# A minibinder for bacterial nucleoside 2-deoxyribosyltransferase

Target sequence: MISIYLAGPLFSAAEMKFNLELSEWLTEKGCNVFLPQAACLNKTTEEIFTLCKNGVESASAVVAILDGADADSGTCWECGYAFAKNIPVIIVRTDIRDSGDTRGFNAMLYYSASGIIEDRIHFKEKILDELLKLTS

Starting binder sequence: SLLEEFLRALERTRSEEEAMEVFLKFARLFLRKIRKYLERGDEEEYKKYAQEYQELHRVFRRFMERFNQ

The predicted pose of the binder on its target:
């Protein structure tokens, strides 16, 4: 069973809803999803750090949602930590704004990723495809 | 409660595969509840189901240790 750390911004209701819907879909496909928004309820900031660090360390892969003008700094740290621990990172953008060379990804995140997805419509299936490559 | 239903179903499993199937079934049900109450703005129920989702993971991890012996 593939265990996923789902990294992404959690500041708006829309962001939280997106992460929940993605988690439901991945769970239906047989993935175990660590959901930071659930794990961090009623925790101090130091406890949140520890839970997220341990969550990344324990995962088979990190799926990082990098939507927005700039990638969320907490998500960036989690991607960097996963890379250092040799945990594969699949970076995802669903808010396609420009089709340029960088595809709107930060270079550090782009070149350290094990999978790169820029897709508005079929990103869920593409995430699953990348995850299945890691387990075969 | 949904958590109590999960605990009973998990205890009845006889293999690693059965336990994984029960876990995934209930994990999806919890995630649907969390999303439902987030959308409704019911903060109290949202927090309840989110905390129980974390408990589901903790219990499952502990339960699966029995297959490592």
């Amino acid at each position: 069973m593939i265990s996923i750390y789902l990294a992404g911004p959690l500041f708006s209701a829309a962001e939280m809803k997106f992460n929940l819907e993605l988690s439901e879909w991945l769970t239906e496909k047989g993935c175990n999803v660590f959901l930071p928004q659930a794990a961090c309820l009623n925790k101090t900031t130091e406890e949140i750090f520890t839970l997220c660090k341990n969550g990344v360390e324990s995962a088979s892969a990190v799926v990082a949602i990098l939507d927005g003008a700039d990638a969320d700094s907490g998500t960036c740290w989690e991607c960097g930590y996963a890379f250092a621990k040799n945990i594969p990172v699949i970076i995802v953008r669903t808010d396609i704004r420009d089709s340029g060379d960088t595809r709107g990804f930060n270079a550090m995140l782009y070149y350290s990723a094990s999978g790169i997805i820029e897709d508005r419509i079929h990103f869920k299936e593409k995430i699953l495809d990348e995850l299945l490559k890691l387990t075969s | 409660s949904l958590l109590e239903e999960f605990l009973r179903a998990l205890e009845r499993t006889r293999s690693e595969e059965e336990a994984m199937e029960v876990f995934l079934k209930f994990a999806r049900l919890f995630l649907r509840k969390i999303r439902k109450y987030l959308e409704r703005g019911d903060e109290e129920e949202y927090k309840k189901y989110a905390q129980e989702y974390q408990e589901l993971h903790r219990v499952f991890r502990r339960f699966m240790e029995r297959f490592n012996q």

All structures and outcomes here are computed rather than measured, with each mutation's effect inferred from how a structure prediction model rates the interface.

## The target's N-terminus and the start of binder helix 3

The first mutant changes Phe23 to Ser in helix 2 of the binder, and predicted binding stays about the same. Phe23 rests against the target's Met1 and Asn32, whereas the small, polar serine keeps no steady contact. Elsewhere, the binder's Tyr46 picks up a contact with the target's Leu41. The ring at position 23 seems dispensable, but removing it brings no gain, so the starting sequence remains the best design so far.

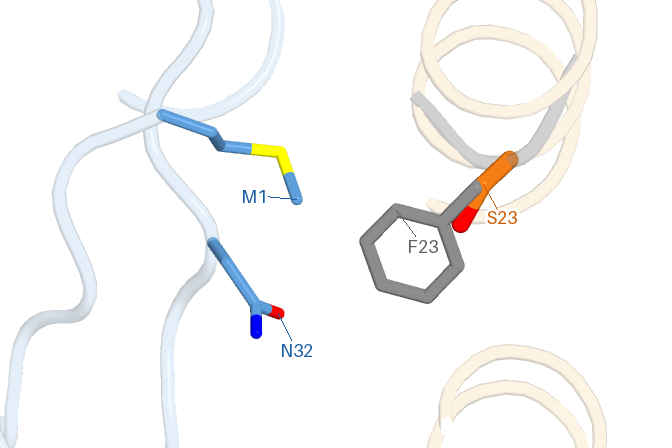
Phe23 to Ser, with the old side chain in gray, the new one in orange and the target's Met1 and Asn32 in blue. Each close-up shows one of several predicted models, with close polar atoms joined by dashes; the discussion ignores those that don't recur across predictions.

Changing Tyr46 to Leu, in helix 3, makes the binder far less likely to bind, by the model. Tyr46 lies against the target's Met16, and with leucine there the model cannot place the binder with confidence. Aromatic rings pair well with methionine, and a shorter, branched side chain may be unable to cover the same surface. Leucine also lacks tyrosine's hydrogen-bonding hydroxyl. Tyr46 stays.

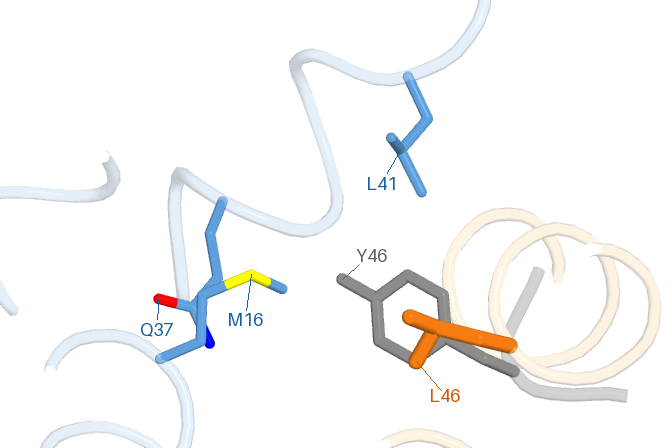
Tyr46 to Leu, with the target's Met16, Gln37 and Leu41.

Glu43 to Asn, a turn earlier in the same binder helix, leaves predicted binding essentially unchanged. Neither side chain makes lasting contact with the target, which probably explains why losing the negative charge matters so little. The mutation is not carried forward.

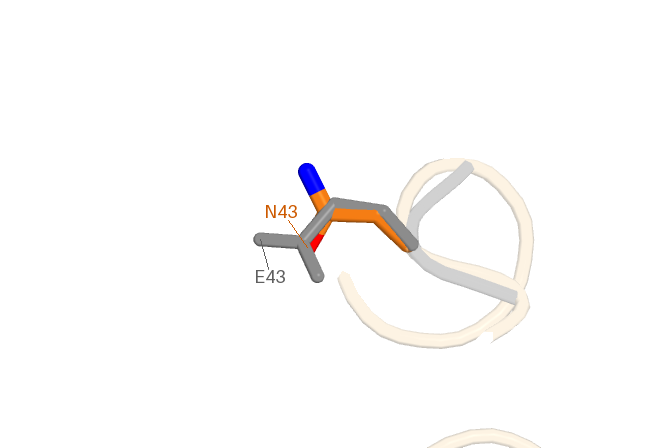
Glu43 to Asn, with no target residue close enough to be drawn.

## Along binder helix 2

With Arg28 to Ala in the binder, predicted binding is stronger. The arginine lies against the target's Glu28 without forming a salt bridge, while the alanine only grazes the target's Glu24, Thr27 and Glu28. A turn further along, the binder's Arg32 now forms a salt bridge with that same Glu28. One reading is that removing a bulky, positively charged neighbor lets Arg32 pair more easily with this acidic stretch of the target's helix. This mutant becomes the best design so far.

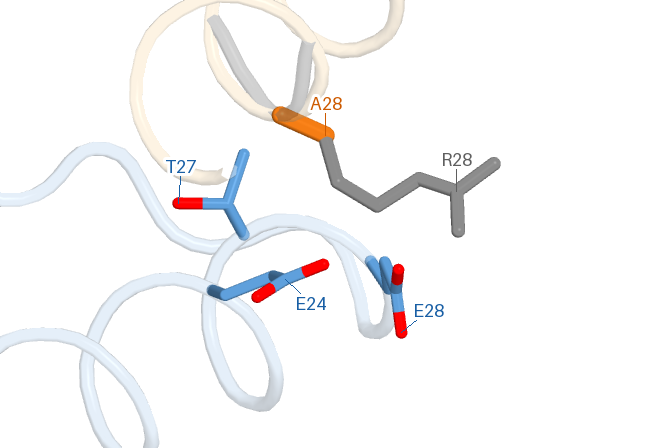
Arg28 to Ala, beside the target's Glu24, Thr27 and Glu28.

On that background, a binder with Leu38 to Phe is about as likely to bind, by the model. Leu38 touches the target's Met16 and Lys17, and the larger ring also reaches Ala13 and Leu20. The binder's Leu31 gains a contact with the target's Thr27, but its Arg35 loses one with the target's Leu20. The ring may therefore be redistributing the packing more than improving it. Leu38 is retained.

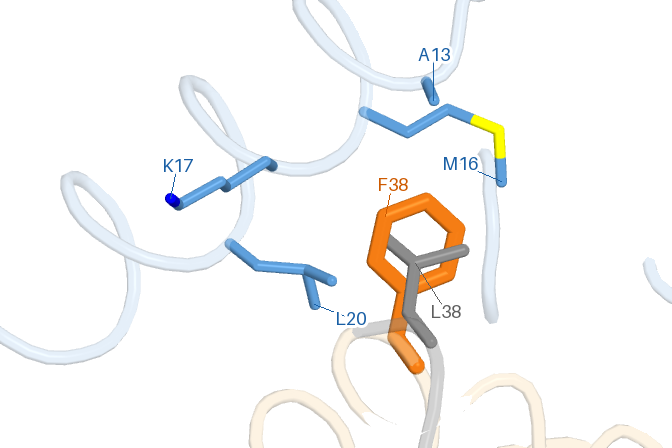
Leu38 to Phe, among the target's Ala13, Met16, Lys17 and Leu20.

Predicted binding is far weaker after changing the binder's Arg35 to Trp. The arginine lies along the target's Leu20 and Glu21 and makes a salt bridge with Glu24, while the tryptophan mutant has no reliable modelled placement. Arginine suits such a mixed surface because it has a flexible hydrocarbon stem and a positive tip. Tryptophan cannot supply the charge, and its rigid rings may also fit poorly. The mutation is dropped.

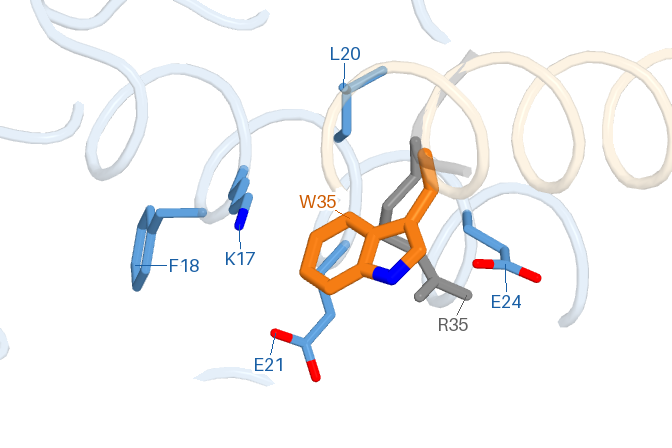
Arg35 to Trp, with the target's Lys17, Phe18, Leu20, Glu21 and Glu24.

Ala27 to Glu leaves the binder much less likely to bind, by the model. The alanine only brushes the target's Thr27, yet with glutamate the model no longer settles on a confident complex. Losing so light a contact hardly explains the result. More likely there is too little room for a longer side chain, or its charge is unwelcome near the target's acidic helix. The binder keeps Ala27.

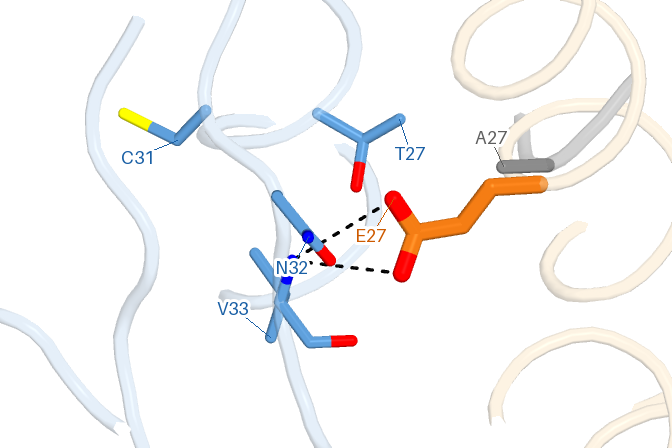
Ala27 to Glu, near the target's Thr27, Cys31, Asn32 and Val33.

At the neighboring binder position, Phe26 to Tyr makes no appreciable difference to predicted binding. Neither ring engages the target steadily, so the added hydroxyl apparently finds no partner across the interface. Phe26 stays.

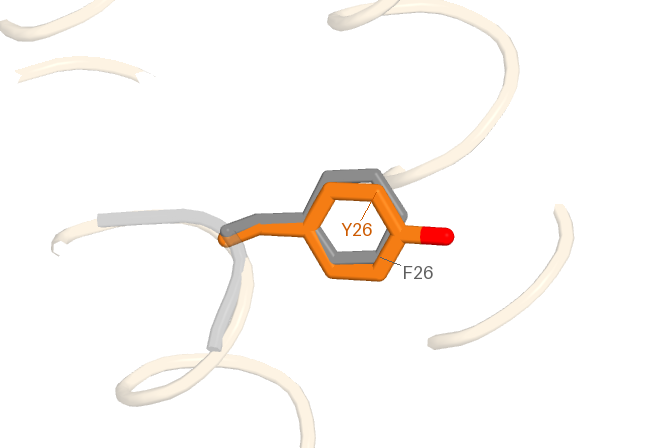
Phe26 to Tyr, with no target residue near enough to show.

## The far end of binder helix 3

Changing the binder's Phe60 to Tyr leaves predicted binding about where it was. Both rings sit against the target's Met1. The contact seems to tolerate a hydroxyl without benefiting from it, and the mutation is not kept.

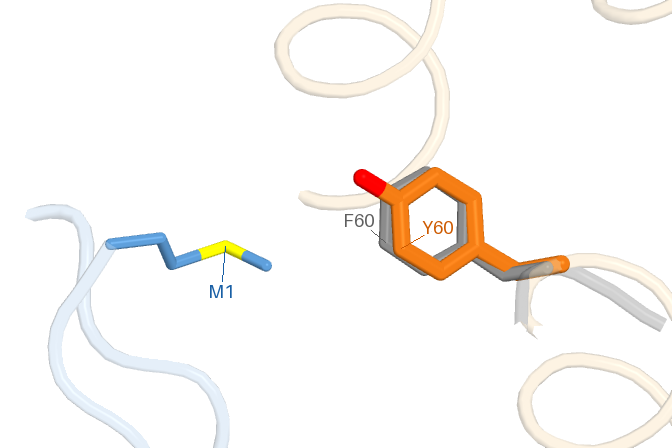
Phe60 to Tyr, beside the target's Met1.

His57 to Gln makes the binder more likely to bind, by the model. Both residues hydrogen bond to Asn32 and to the backbone of Val33, in a strand of the target, so the contacts alone do not explain the gain. Glutamine's flexible amide offers both a donor and an acceptor, and it may meet these partners at better angles than the histidine ring can. Gln57 joins Ala28 in the best design so far.

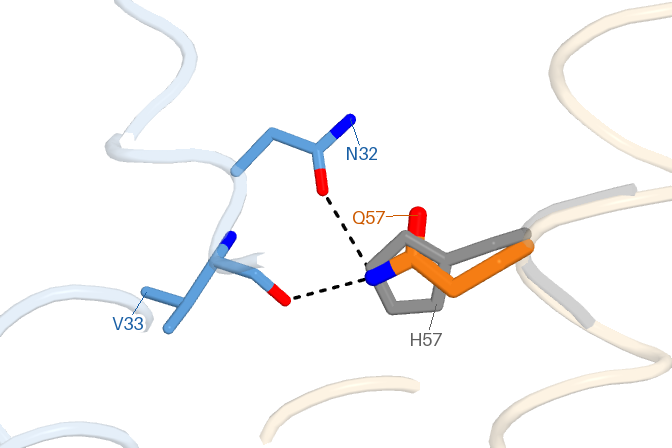
His57 to Gln, with the target's Asn32 and Val33.

## Facing the target's helices

Back in binder helix 2, Arg35 to Tyr gives much weaker predicted binding. Arginine packs against the target's Leu20 and Glu21 and pairs with Glu24, but the tyrosine mutant cannot be positioned with any certainty. Tyrosine and tryptophan are both neutral aromatics, and their similar outcomes suggest that this position needs arginine's charge, its flexible shape or both. Arg35 is retained.

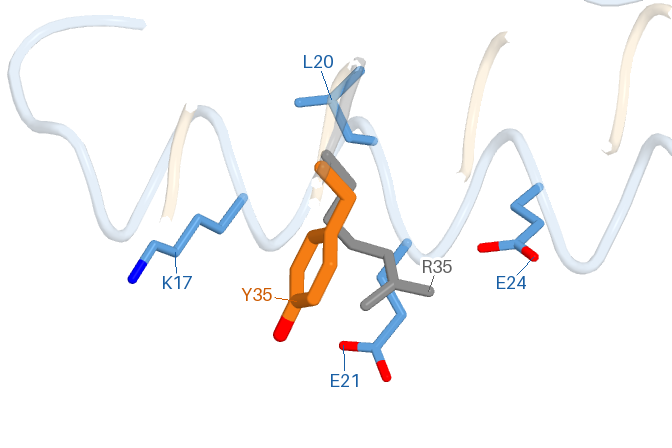
Arg35 to Tyr, with the target's Lys17, Leu20, Glu21 and Glu24.

The next mutant combines Ala28 to Asn in binder helix 2 with Gln54 to Met in helix 3, and predicted binding is much the same. Asn28 replaces alanine's glancing contacts with a hydrogen bond to the backbone of the target's Glu24. Met54 keeps glutamine's contacts with the target's Ala38 and Ala39 and also reaches Phe34. Each mutation could be neutral, or a gain from one could cancel a loss from the other. Neither is carried forward.

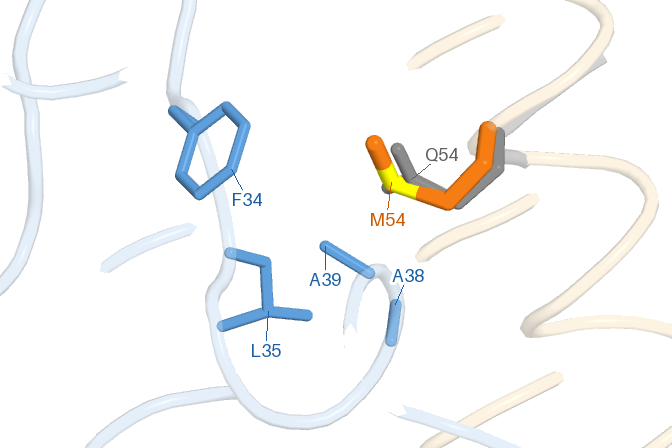
Gln54 to Met, with the target's Phe34, Leu35, Ala38 and Ala39.

Predicted binding is stronger when Ile34 to Met in binder helix 2 is paired with Lys47 to Glu in helix 3. Each position keeps its partner on the target: Leu20 for position 34 and Leu41 for position 47. The new contacts appear nearby, where the binder's Leu38 now meets the target's Leu20 and the binder's Tyr46 hydrogen bonds to the target's Gln37. Unbranched methionine may let its neighbors settle closer, or the charge reversal may shift how helix 3 sits. Neither mutation is tested alone, so the credit cannot be assigned. Both enter the best design so far.

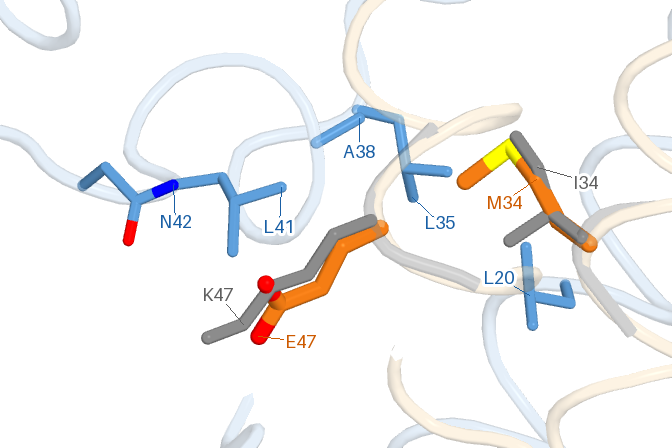
Ile34 to Met and Lys47 to Glu, with the target's Leu20, Leu35, Ala38, Leu41 and Asn42.

## The rim of the interface and beyond

With Met20 to Glu in helix 2, the binder is about as likely to bind as before, by the model. Glutamate rests against the target's Met1 as methionine does, perhaps through the hydrocarbon part of its side chain. This contact does not appear to need a hydrophobic residue. The binder keeps Met20.

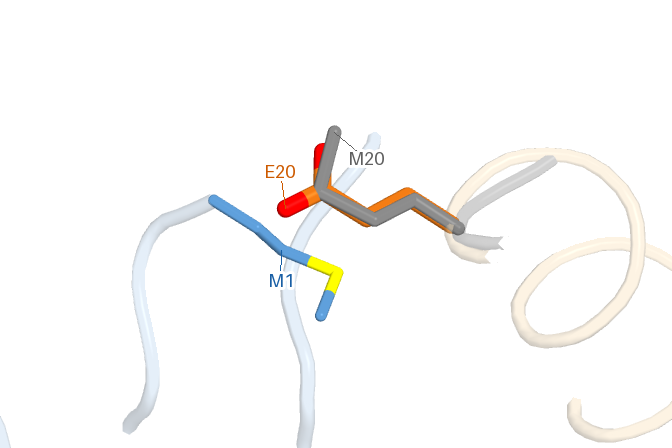
Met20 to Glu, next to the target's Met1.

Phe63 to His, late in binder helix 3, has no clear effect on predicted binding. Neither ring holds a contact with the target, so making this one smaller and more polar presumably leaves the interface undisturbed. Phe63 stays.

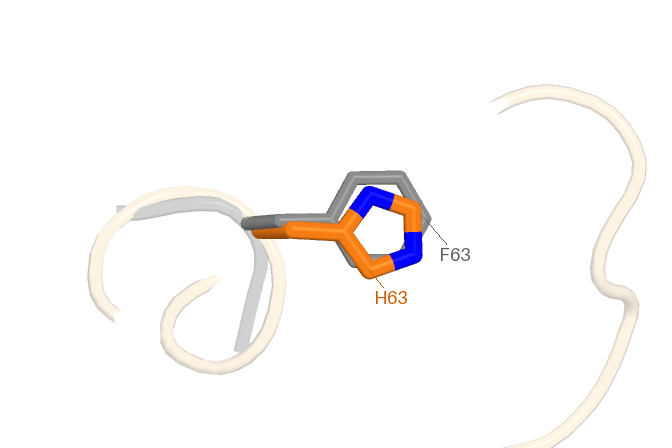
Phe63 to His, with no target residue within drawing distance.

Predicted binding also holds steady with Lys33 to Ala in binder helix 2. Although the positions on either side touch the target, neither lysine nor alanine does so consistently here, as expected if the helix turns this side chain away. The mutation is not kept.

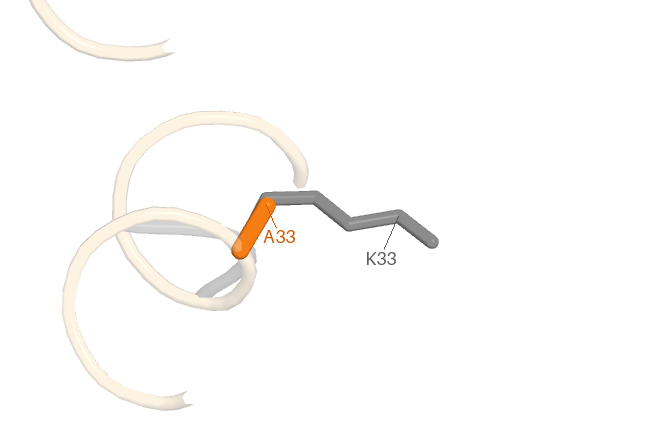
Lys33 to Ala, with no target residue close enough to appear.

## The interface as a whole

The best design overall carries Arg28 to Ala, Ile34 to Met, Lys47 to Glu and His57 to Gln. Its predicted binding is far stronger than that of the starting design, and its interface is modelled with confidence.

Final binder sequence: SLLEEFLRALERTRSEEEAMEVFLKFAALFLRKMRKYLERGDEEEYEKYAQEYQELQRVFRRFMERFNQ

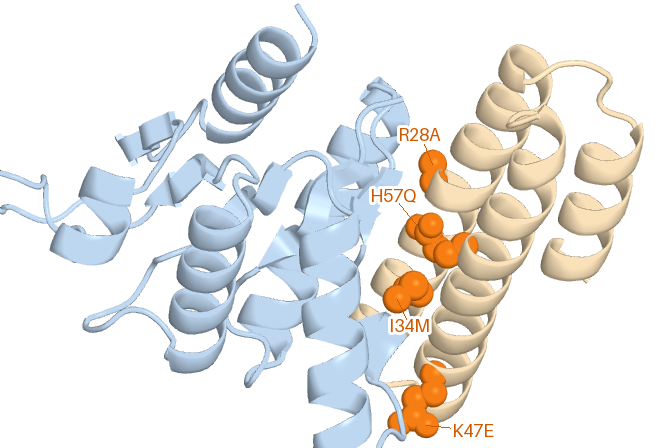
The final complex, with the target in pale blue, the binder in pale orange and the side chains that differ from the start as orange spheres.

Against the target's helix from Met16 to Glu28, the predictions favor nonpolar packing combined with well-placed positive charge. The binder's Met34 and Leu38 cover the target's Leu20, and its Leu31 lies against the target's Ser23 and Glu24. In the final complex, the binder's Arg32 and Arg35 both form salt bridges with the target's Glu24, while its Glu39 pairs with the target's Lys17. Positive charge does not help everywhere along this stretch, since alanine is favored over arginine at binder position 28.

On binder helix 3, the predictions favor tyrosine at position 46, where it packs against the target's Met16 and hydrogen bonds to Gln37. They prefer glutamine to histidine at binder position 57, which joins Tyr53 in hydrogen bonding to the backbone of the target's Val33. The binder's Glu47, Ala50, Gln51 and Gln54 cover the patch formed by the target's Ala38, Ala39 and Leu41. Binder positions 20, 23 and 60, around the target's Met1, each tolerate the substitution tried, and mutations away from the interface bring no predicted gain.

The changes to avoid in the binder, according to the predictions, are a large aromatic in place of Arg35, leucine in place of Tyr46, and glutamate in place of Ala27, where a small, neutral side chain looks the safer choice.